# A nanobody against the helical face of a thrips protein

The binder covers a surface of helices and a short connecting loop, mixing aromatic, aliphatic and charged side chains. This surface belongs to coiled-coil-helix-coiled-coil-helix domain-containing protein 7 from Thripinae, and the binder is a 122-residue nanobody.

Target sequence: MSAGNDQRGKSGSLLSEDVPCFKERQQSLACLDRNNYDYSKCEVAFENFKFCRQFWEQVRKHRKRLNIKPDMPGAEDRKEIFAFYKKTGKLPDFSQQAR

Starting nanobody: QVQLVESGGGSVQAGGSLRLSCAASGSISSLLFTGWYRQAPGKQRELVAAITAGGNTKYADFVKGRFTISRDNAKNTVYLQMNSLKPEDTAVYYCKALSLSDDDSFETYLYWGQGTQVTVSS

Modelled complex:
């Protein structure tokens, strides 16, 4: 995982928005900077980042079991999947994409 | 799991230098940040300097360019170079790190060392 492995602070050299939960990671780092690296003031941000990662790992595993490629959806597909989840409380039925 | 081992503390005359080391047993590139904190008797623990996994740094205002935090990924070690030391820098210095797990738990873990004493004589 190359998240946070940015040599000399060059953020543009990694395709950050292509990875799940990039925004949530950046929100956690912004909270730390704003709060002078007092971890205890950023637990909400860290929990949000954790839940985001857990959600997309669940999606990846489900799609892998169904042999859907790519198993981790690209950025645009992730927007659609999360929108469906917010509306219904459920993941979309990926079986229509299975081969 | 990350284990942190601190070294480099000791006694020095005012104007002198020390280099603190914080060696990690795991990869420090999986950390959100590593930070040095200090606590003098009767005072609250305060940030001295922090470095993120991406290499961004932050310093407390009292540092005023005297200290430099750096990271050596090959040695899994974060350093605090302390120059132009003053008696008011006398404190126990703590290394702390916030790590991301590499497994499916996606937990964050806070690790810290036992502290190392820095004493600056006038």
């Amino acid at each position: 995982m190359s998240a946070g492995n940015d040599q000399r602070g060059k953020s543009g050299s990694l395709l950050s928005e292509d990875v799940p939960c990039f925004k949530e990671r950046q929100q956690s780092l912004a909270c730390l900077d704003r709060n002078n690296y007092d971890y205890s003031k950023c637990e909400v941000a860290f929990e949000n980042f954790k839940f985001c990662r857990q959600f997309w790992e669940q999606v990846r595993k489900h799609r892998k079991r169904l042999n859907i490629k790519p198993d981790m959806p690209g950025a645009e597909d992730r927007k659609e999947i999360f929108a469906f989840y917010k509306k219904t409380g459920k993941l979309p039925d990926f079986s229509q994409q299975a081969r | 799991q990350v284990q942190l081992v601190e070294s480099g503390g000791g006694s020095v005359q005012a104007g002198g230098s020390l280099r603190l080391s914080c060696a990690a047993s795991g990869s420090i590139s999986s950390l959100l940040f590593t930070g040095w904190y200090r606590q003098a008797p009767g005072k609250q623990r305060e940030l001295v300097a922090a470095i993120t996994a991406g290499g961004n740094t932050k310093y407390a205002d009292f540092v005023k360019g005297r200290f430099t935090i750096s990271r050596d990924n090959a040695k899994n070690t974060v350093y605090l170079q302390m120059n132009s030391l003053k008696p008011e820098d006398t404190a126990v210095y703590y290394c702390k790190a916030l790590s991301l797990s590499d497994d499916d738990s996606f937990e964050t873990y806070l690790y810290w060392g036992q502290g190392t004493q820095v004493t600056v004589s006038s």

All structures are computed, as is every judgment of whether a mutation strengthens, weakens or maintains binding. Residues are numbered sequentially along each chain, without an antibody numbering scheme. Each design is made from and compared with the reference, the best design so far.

## CDR2 and CDR3 along the helices

Problem: What follows from glutamate in place of Asn56 (CDR2) and tyrosine in place of Phe106 (CDR3)?

Solution: The predicted effect is negative, and no reliable binding arrangement emerges. In the reference, Phe106 lies against target Arg53, Gln54 and Glu57, while Asn56 has no steady partner. Either the added hydroxyl or the new negative charge could be responsible.

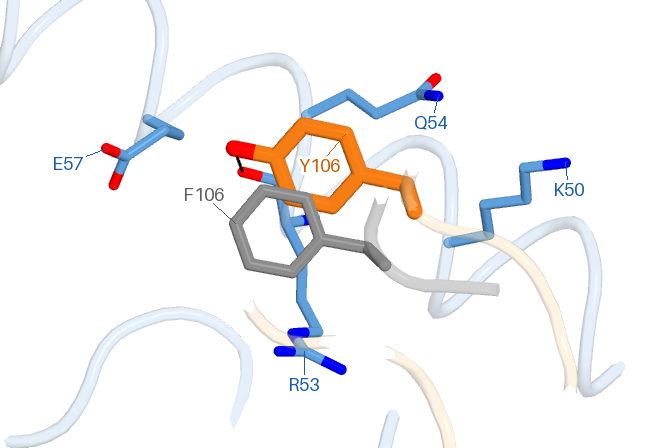
Tyrosine in place of Phe106 near target Lys50, Arg53, Gln54 and Glu57, with the old side chain gray, the new one orange and target residues blue. Each close-up shows one of several predicted models, with close polar atoms joined by dashes; some don't hold up in repeat predictions, and the text doesn't count them.

Problem: How does CDR2 fare with serine in place of Ala53 and arginine in place of Asn56?

Solution: This design is predicted to bind more tightly and becomes the reference. Two previously idle positions find partners: Ser53 hydrogen-bonds to target Arg25, and Arg56 forms a salt bridge with target Asp33, although binder Lys58 loses its own bridge to that aspartate. The nearby acid might also explain why the earlier design with Glu56 suffers.

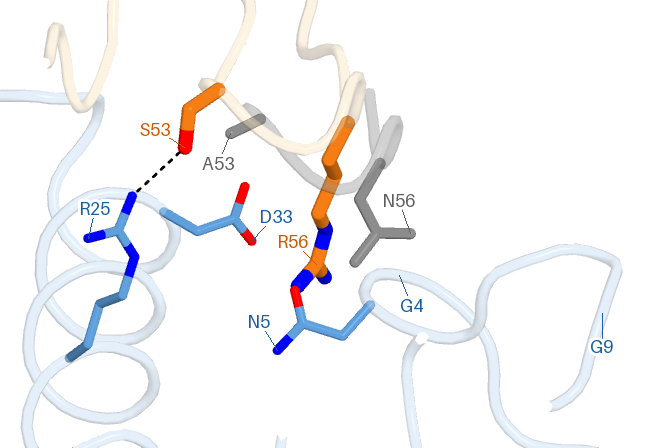
Serine in place of Ala53 and arginine in place of Asn56, with target Arg25 and Asp33.

## Around the target's loop and Tyr39

Problem: What do alanine in place of Thr108 and glutamate in place of Leu110 do in CDR3?

Solution: The predicted effect is positive, making this the new reference. Ala108 trades threonine's hydrogen bond to target Tyr39 for nonpolar contact, and Glu110 rests against that tyrosine, which leucine only grazed. Binder Lys96 and Ser105 gain hydrogen bonds involving target Tyr37 and Gln54, respectively, though binder Glu107 nears the like-charged target Glu47. CDR3 may seat better overall, but neither mutation can be credited alone.

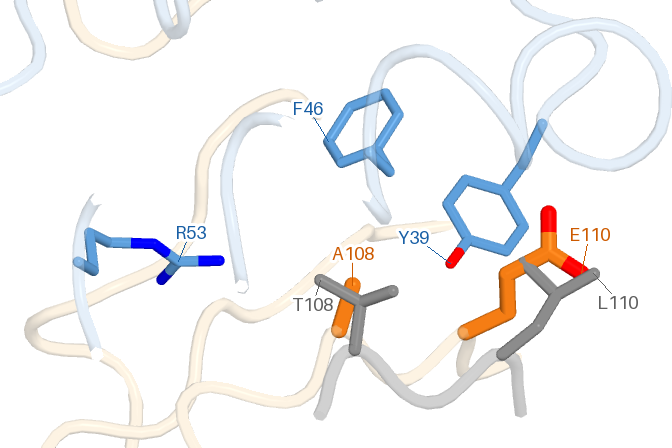
Alanine in place of Thr108 and glutamate in place of Leu110, with target Tyr39, Phe46 and Arg53.

Problem: What happens with valine in place of Ala50 (CDR2) and methionine in place of Ala108?

Solution: The pair is computed to be unfavorable. Val50 still meets target Tyr37, and Met108 reaches target Phe46 as well as Tyr39. However, binder Phe106 loses its backbone hydrogen bond to target Arg53, and binder Glu110 leaves Tyr39, suggesting that the extra bulk shifts CDR3.

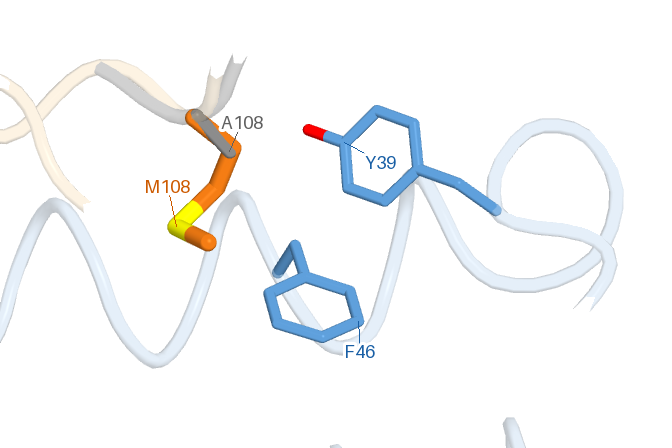
Methionine in place of Ala108, with target Tyr39 and Phe46.

Problem: What about phenylalanine in place of Ala50 and tyrosine in place of Glu110?

Solution: The design is predicted to bind much more weakly, and its placement becomes uncertain. The original residues touch target Tyr37 and Tyr39, respectively. Both designs that enlarge Ala50 lose ground, hinting at limited room there.

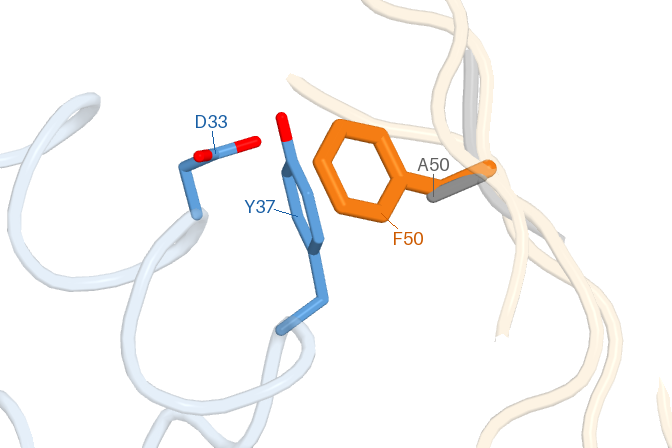
Phenylalanine in place of Ala50, laid onto the earlier design's pose, with target Asp33 and Tyr37.

## The three CDRs across the site

Problem: What comes of tyrosine in place of Phe33 (CDR1) and lysine in place of Gly54 (CDR2)?

Solution: The predicted effect is strongly negative, with no dependable model of the complex. Phe33 normally nestles against target Leu32 and Tyr37, where a hydroxyl may fit poorly. Gly54 has no steady contact, but replacing it could strain CDR2.

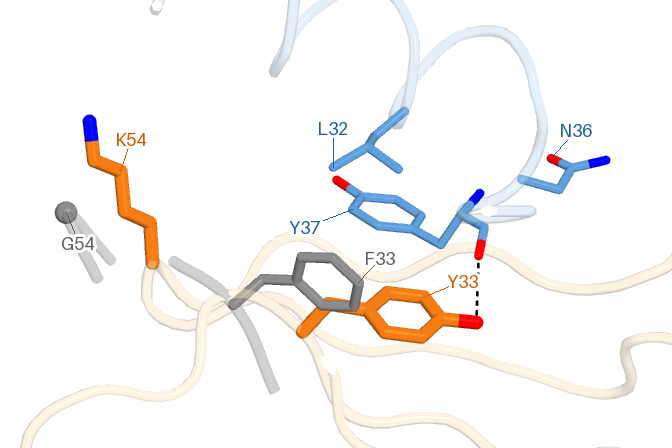
Tyrosine in place of Phe33 and lysine in place of Gly54, with target Leu32, Asn36 and Tyr37.

Problem: How does CDR3 respond to glycine in place of Ser101 and proline in place of Tyr109?

Solution: These mutations are computed to be highly unfavorable, leaving the docking unresolved. Neither original residue steadily touches the target, so contacts offer no explanation. Glycine loosens a backbone and proline restricts it, so the loop's shape may change.

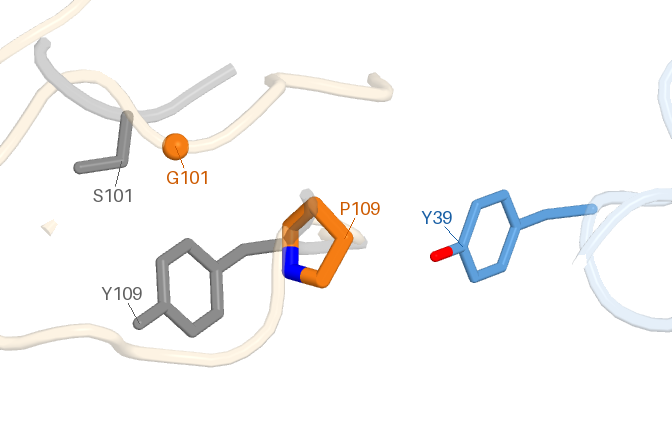
Glycine in place of Ser101 and proline in place of Tyr109, laid onto the earlier design's pose, with target Tyr39.

Problem: What results from tryptophan in place of the binder's Leu32 (CDR1) and tyrosine in place of Gly55 (CDR2)?

Solution: Much weaker binding is predicted, without a trustworthy pose. Binder Leu32 fits against target Leu29 and Phe46, a nonpolar patch that tryptophan may overfill. Gly55 has no steady partner, though a ring there could disturb its loop.

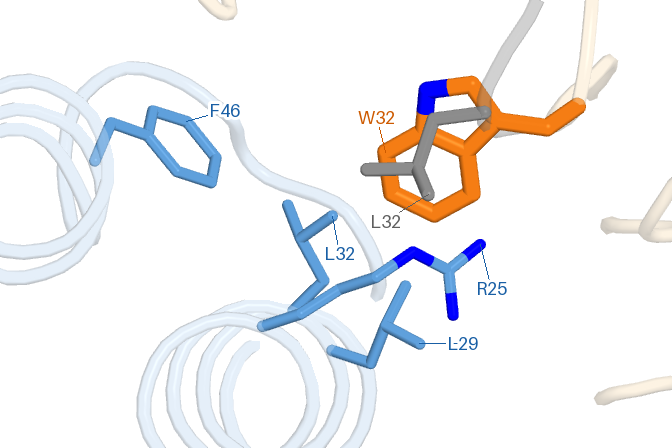
Tryptophan in place of binder Leu32, with target Arg25, Leu29, Leu32 and Phe46.

Problem: What is the effect of isoleucine in place of Leu31 (CDR1) and glutamate in place of Asp104 (CDR3)?

Solution: The pair is computed to be favorable and is carried forward into the reference. Position 31 still lacks a steady contact. Glu104, like the aspartate, forms a salt bridge with target Lys61 while close to the negative target Glu57. These unchanged contacts do not explain the gain.

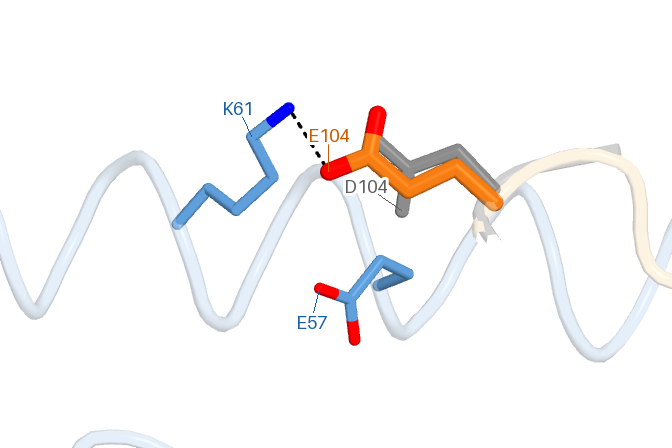
Glutamate in place of Asp104, with target Glu57 and Lys61.

## Polar and aromatic contacts

Problem: What follows from threonine in place of Lys58 (CDR2) and glutamine in place of Glu110?

Solution: This design is predicted to bind more weakly. Lys58 stretches along target Asp33, Asn36 and Tyr37, hydrogen-bonding to the Asp33 backbone and to Asn36. The shorter threonine bonds to Asp33 and touches Tyr37 but misses Asn36. Gln110 stays against target Tyr39, so lost reach at 58 is a plausible cause, though the lost charge at 110 may matter too.

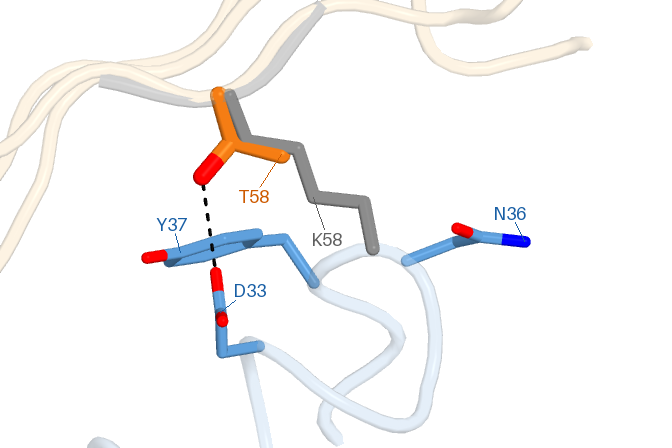
Threonine in place of Lys58, with target Asp33, Asn36 and Tyr37.

Problem: How do methionine in place of Phe33 and serine in place of Glu107 (CDR3) fare?

Solution: The predicted effect is strongly negative, and the binder finds no convincing position. The mutations remove the ring beside target Leu32 and Tyr37 and the salt bridge to target Lys50. Any relief of repulsion from target Glu47 apparently fails to compensate.

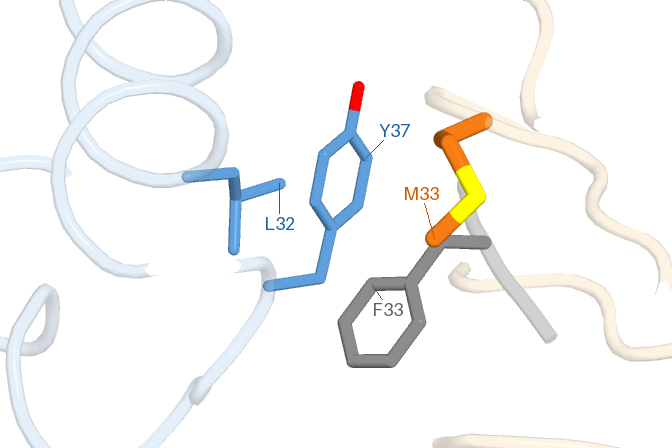
Methionine in place of Phe33, with target Leu32 and Tyr37.

Problem: What do glutamine in place of Lys96 and valine in place of Leu98 do in CDR3?

Solution: They are computed to be unfavorable. Gln96 only brushes target Tyr37, losing lysine's hydrogen bond to its backbone. Val98 keeps target Tyr39 but no longer reaches Phe46, and binder Lys58 loses its close fit against target Asp33. Both replacements seem too short.

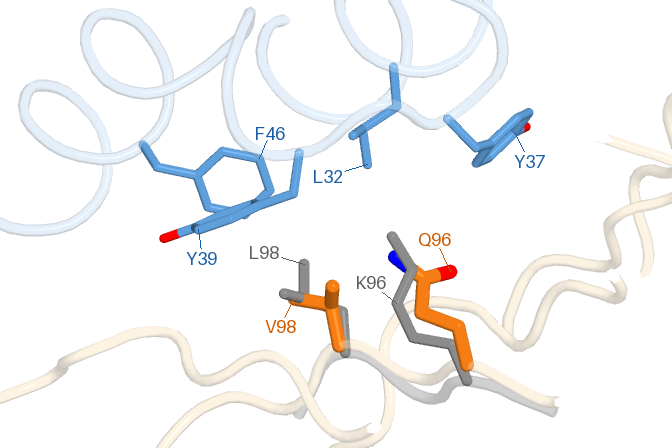
Valine in place of Leu98 and glutamine in place of Lys96, with target Leu32, Tyr37, Tyr39 and Phe46.

## The helix from Phe46 to Lys61

Problem: What if valine in place of Leu98 is paired with arginine in place of Phe106?

Solution: The design is predicted to bind far more weakly, with no credible pose. The previous design holds a pose despite Val98, which casts suspicion on Arg106. It removes the ring from target Arg53, Gln54 and Glu57 and could repel Arg53.

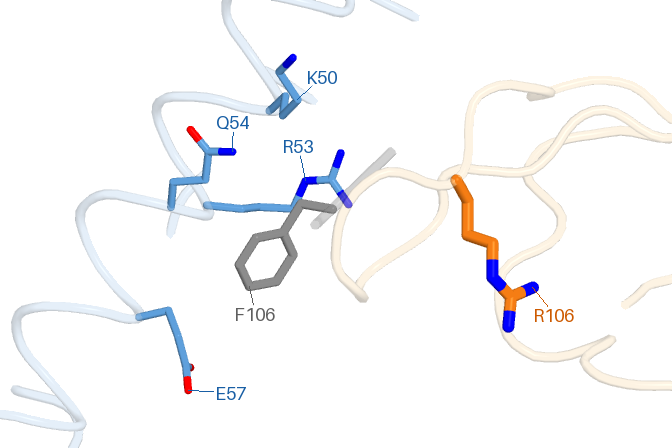
Arginine in place of Phe106, laid onto the earlier design's pose, with target Lys50, Arg53, Gln54 and Glu57.

Problem: What about serine in place of Thr52 (CDR2) and glycine in place of Phe106?

Solution: The pair is computed to be very unfavorable, and the complex is poorly defined. Thr52, which touches target Tyr37 in the reference, loses a methyl group, while position 106 loses its whole side chain. All three designs replacing Phe106 fall behind, suggesting that this helix suits a plain aromatic ring.

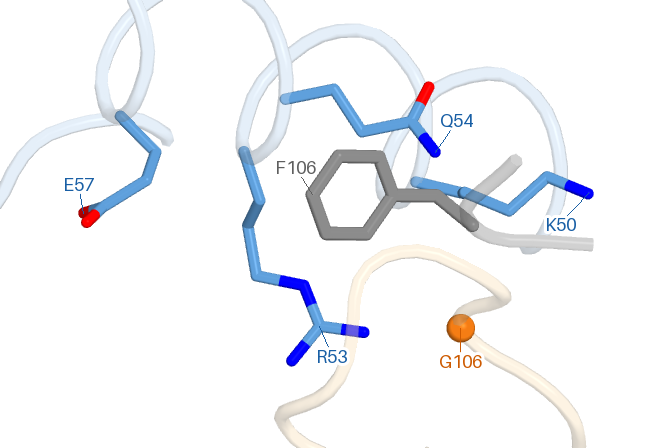
Glycine in place of Phe106, with target Lys50, Arg53, Gln54 and Glu57.

Problem: What happens with alanine in place of Lys58 and arginine in place of Glu104?

Solution: The predicted effect is sharply negative, with no settled arrangement. Alanine cannot span target Asp33, Asn36 and Tyr37. Arg104 might attract target Glu57, but it gives up the salt bridge to target Lys61 and probably repels that lysine.

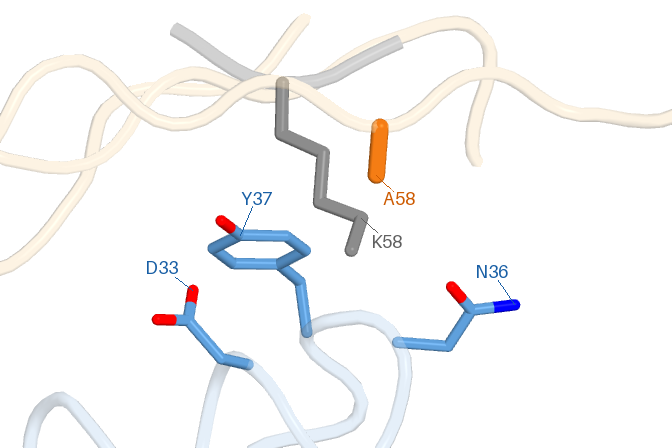
Alanine in place of Lys58, with target Asp33, Asn36 and Tyr37.

## The two target tyrosines

Problem: What results from leucine in place of Thr52 and methionine in place of Glu110?

Solution: Binding is predicted to be much weaker, and the pose is unreliable. Both mutations put nonpolar side chains where polar ones meet target Tyr37 and Tyr39, so hydrophobicity alone seems insufficient beside these rings.

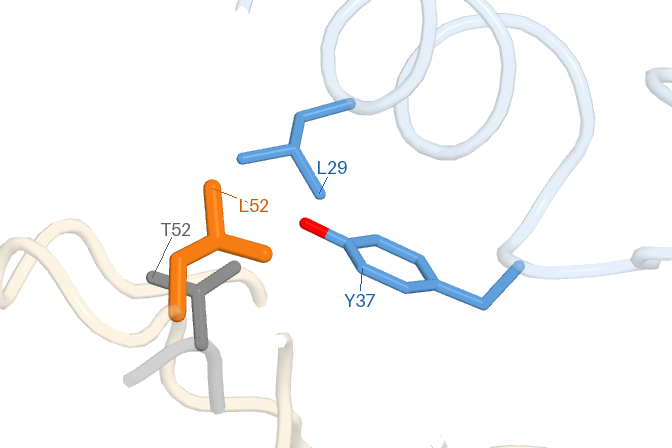
Leucine in place of Thr52, with target Leu29 and Tyr37.

Problem: How does the binder fare with valine in place of Phe33 and tryptophan in place of Glu110?

Solution: The combination is computed to be strongly unfavorable and cannot be placed with confidence. Valine likely leaves a gap beside target Leu32 and Tyr37, while tryptophan may crowd target Tyr39.

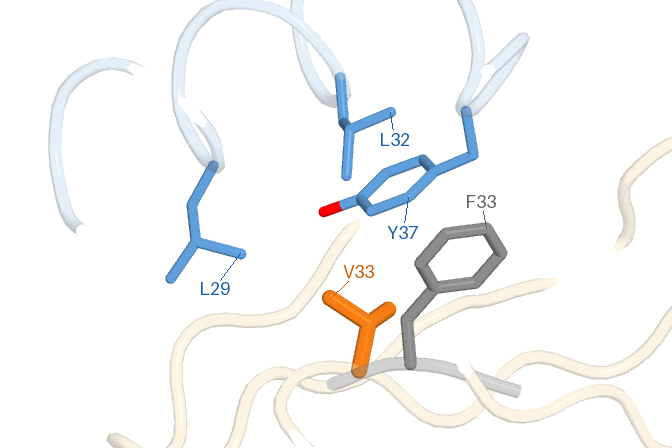
Valine in place of Phe33, with target Leu29, Leu32 and Tyr37.

## The whole interface

The best design carries Ile31, Ser53, Arg56, Glu104, Ala108 and Glu110. It is predicted to bind far more tightly than the starting nanobody, with moderate confidence in its modelled interface.

Best design: QVQLVESGGGSVQAGGSLRLSCAASGSISSILFTGWYRQAPGKQRELVAAITSGGRTKYADFVKGRFTISRDNAKNTVYLQMNSLKPEDTAVYYCKALSLSDDESFEAYEYWGQGTQVTVSS

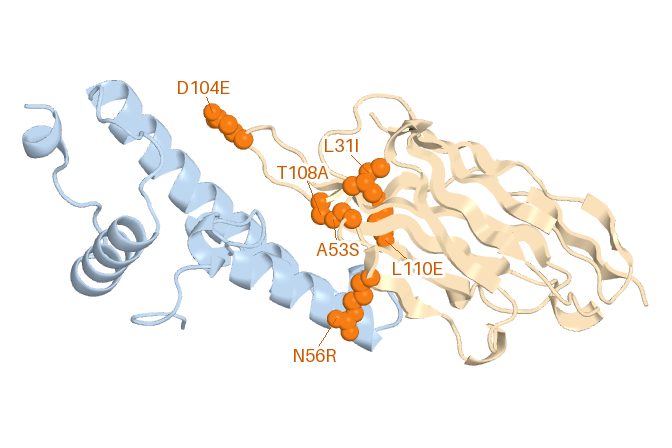
The whole final complex, with the target pale blue, the binder pale orange and side chains that differ from the start as orange spheres.

Because mutations come in pairs, preferences at single positions are inferences. The predictions favor surrounding target Tyr37 with binder Phe33, a small Ala50, Thr52 and long lysines at 58 and 96. Binder Leu32 and Leu98 supply nonpolar contact with target Phe46, while compact Ala108 and acidic Glu110 suit target Tyr39. Binder Phe106 covers target Arg53, Gln54 and Glu57.

Among polar contacts, the predictions favor a hydroxyl at binder position 53 for target Arg25, arginine at 56 for target Asp33, and glutamates at 104 and 107 for target Lys61 and Lys50. They disfavor replacing Phe33 or Phe106, adding bulk at 32, 50 or 108, shortening 58, 96 or 98, and reversing the charge at 104. Mutations that introduce proline or add or remove glycine in the loops also warrant caution, even away from direct contacts.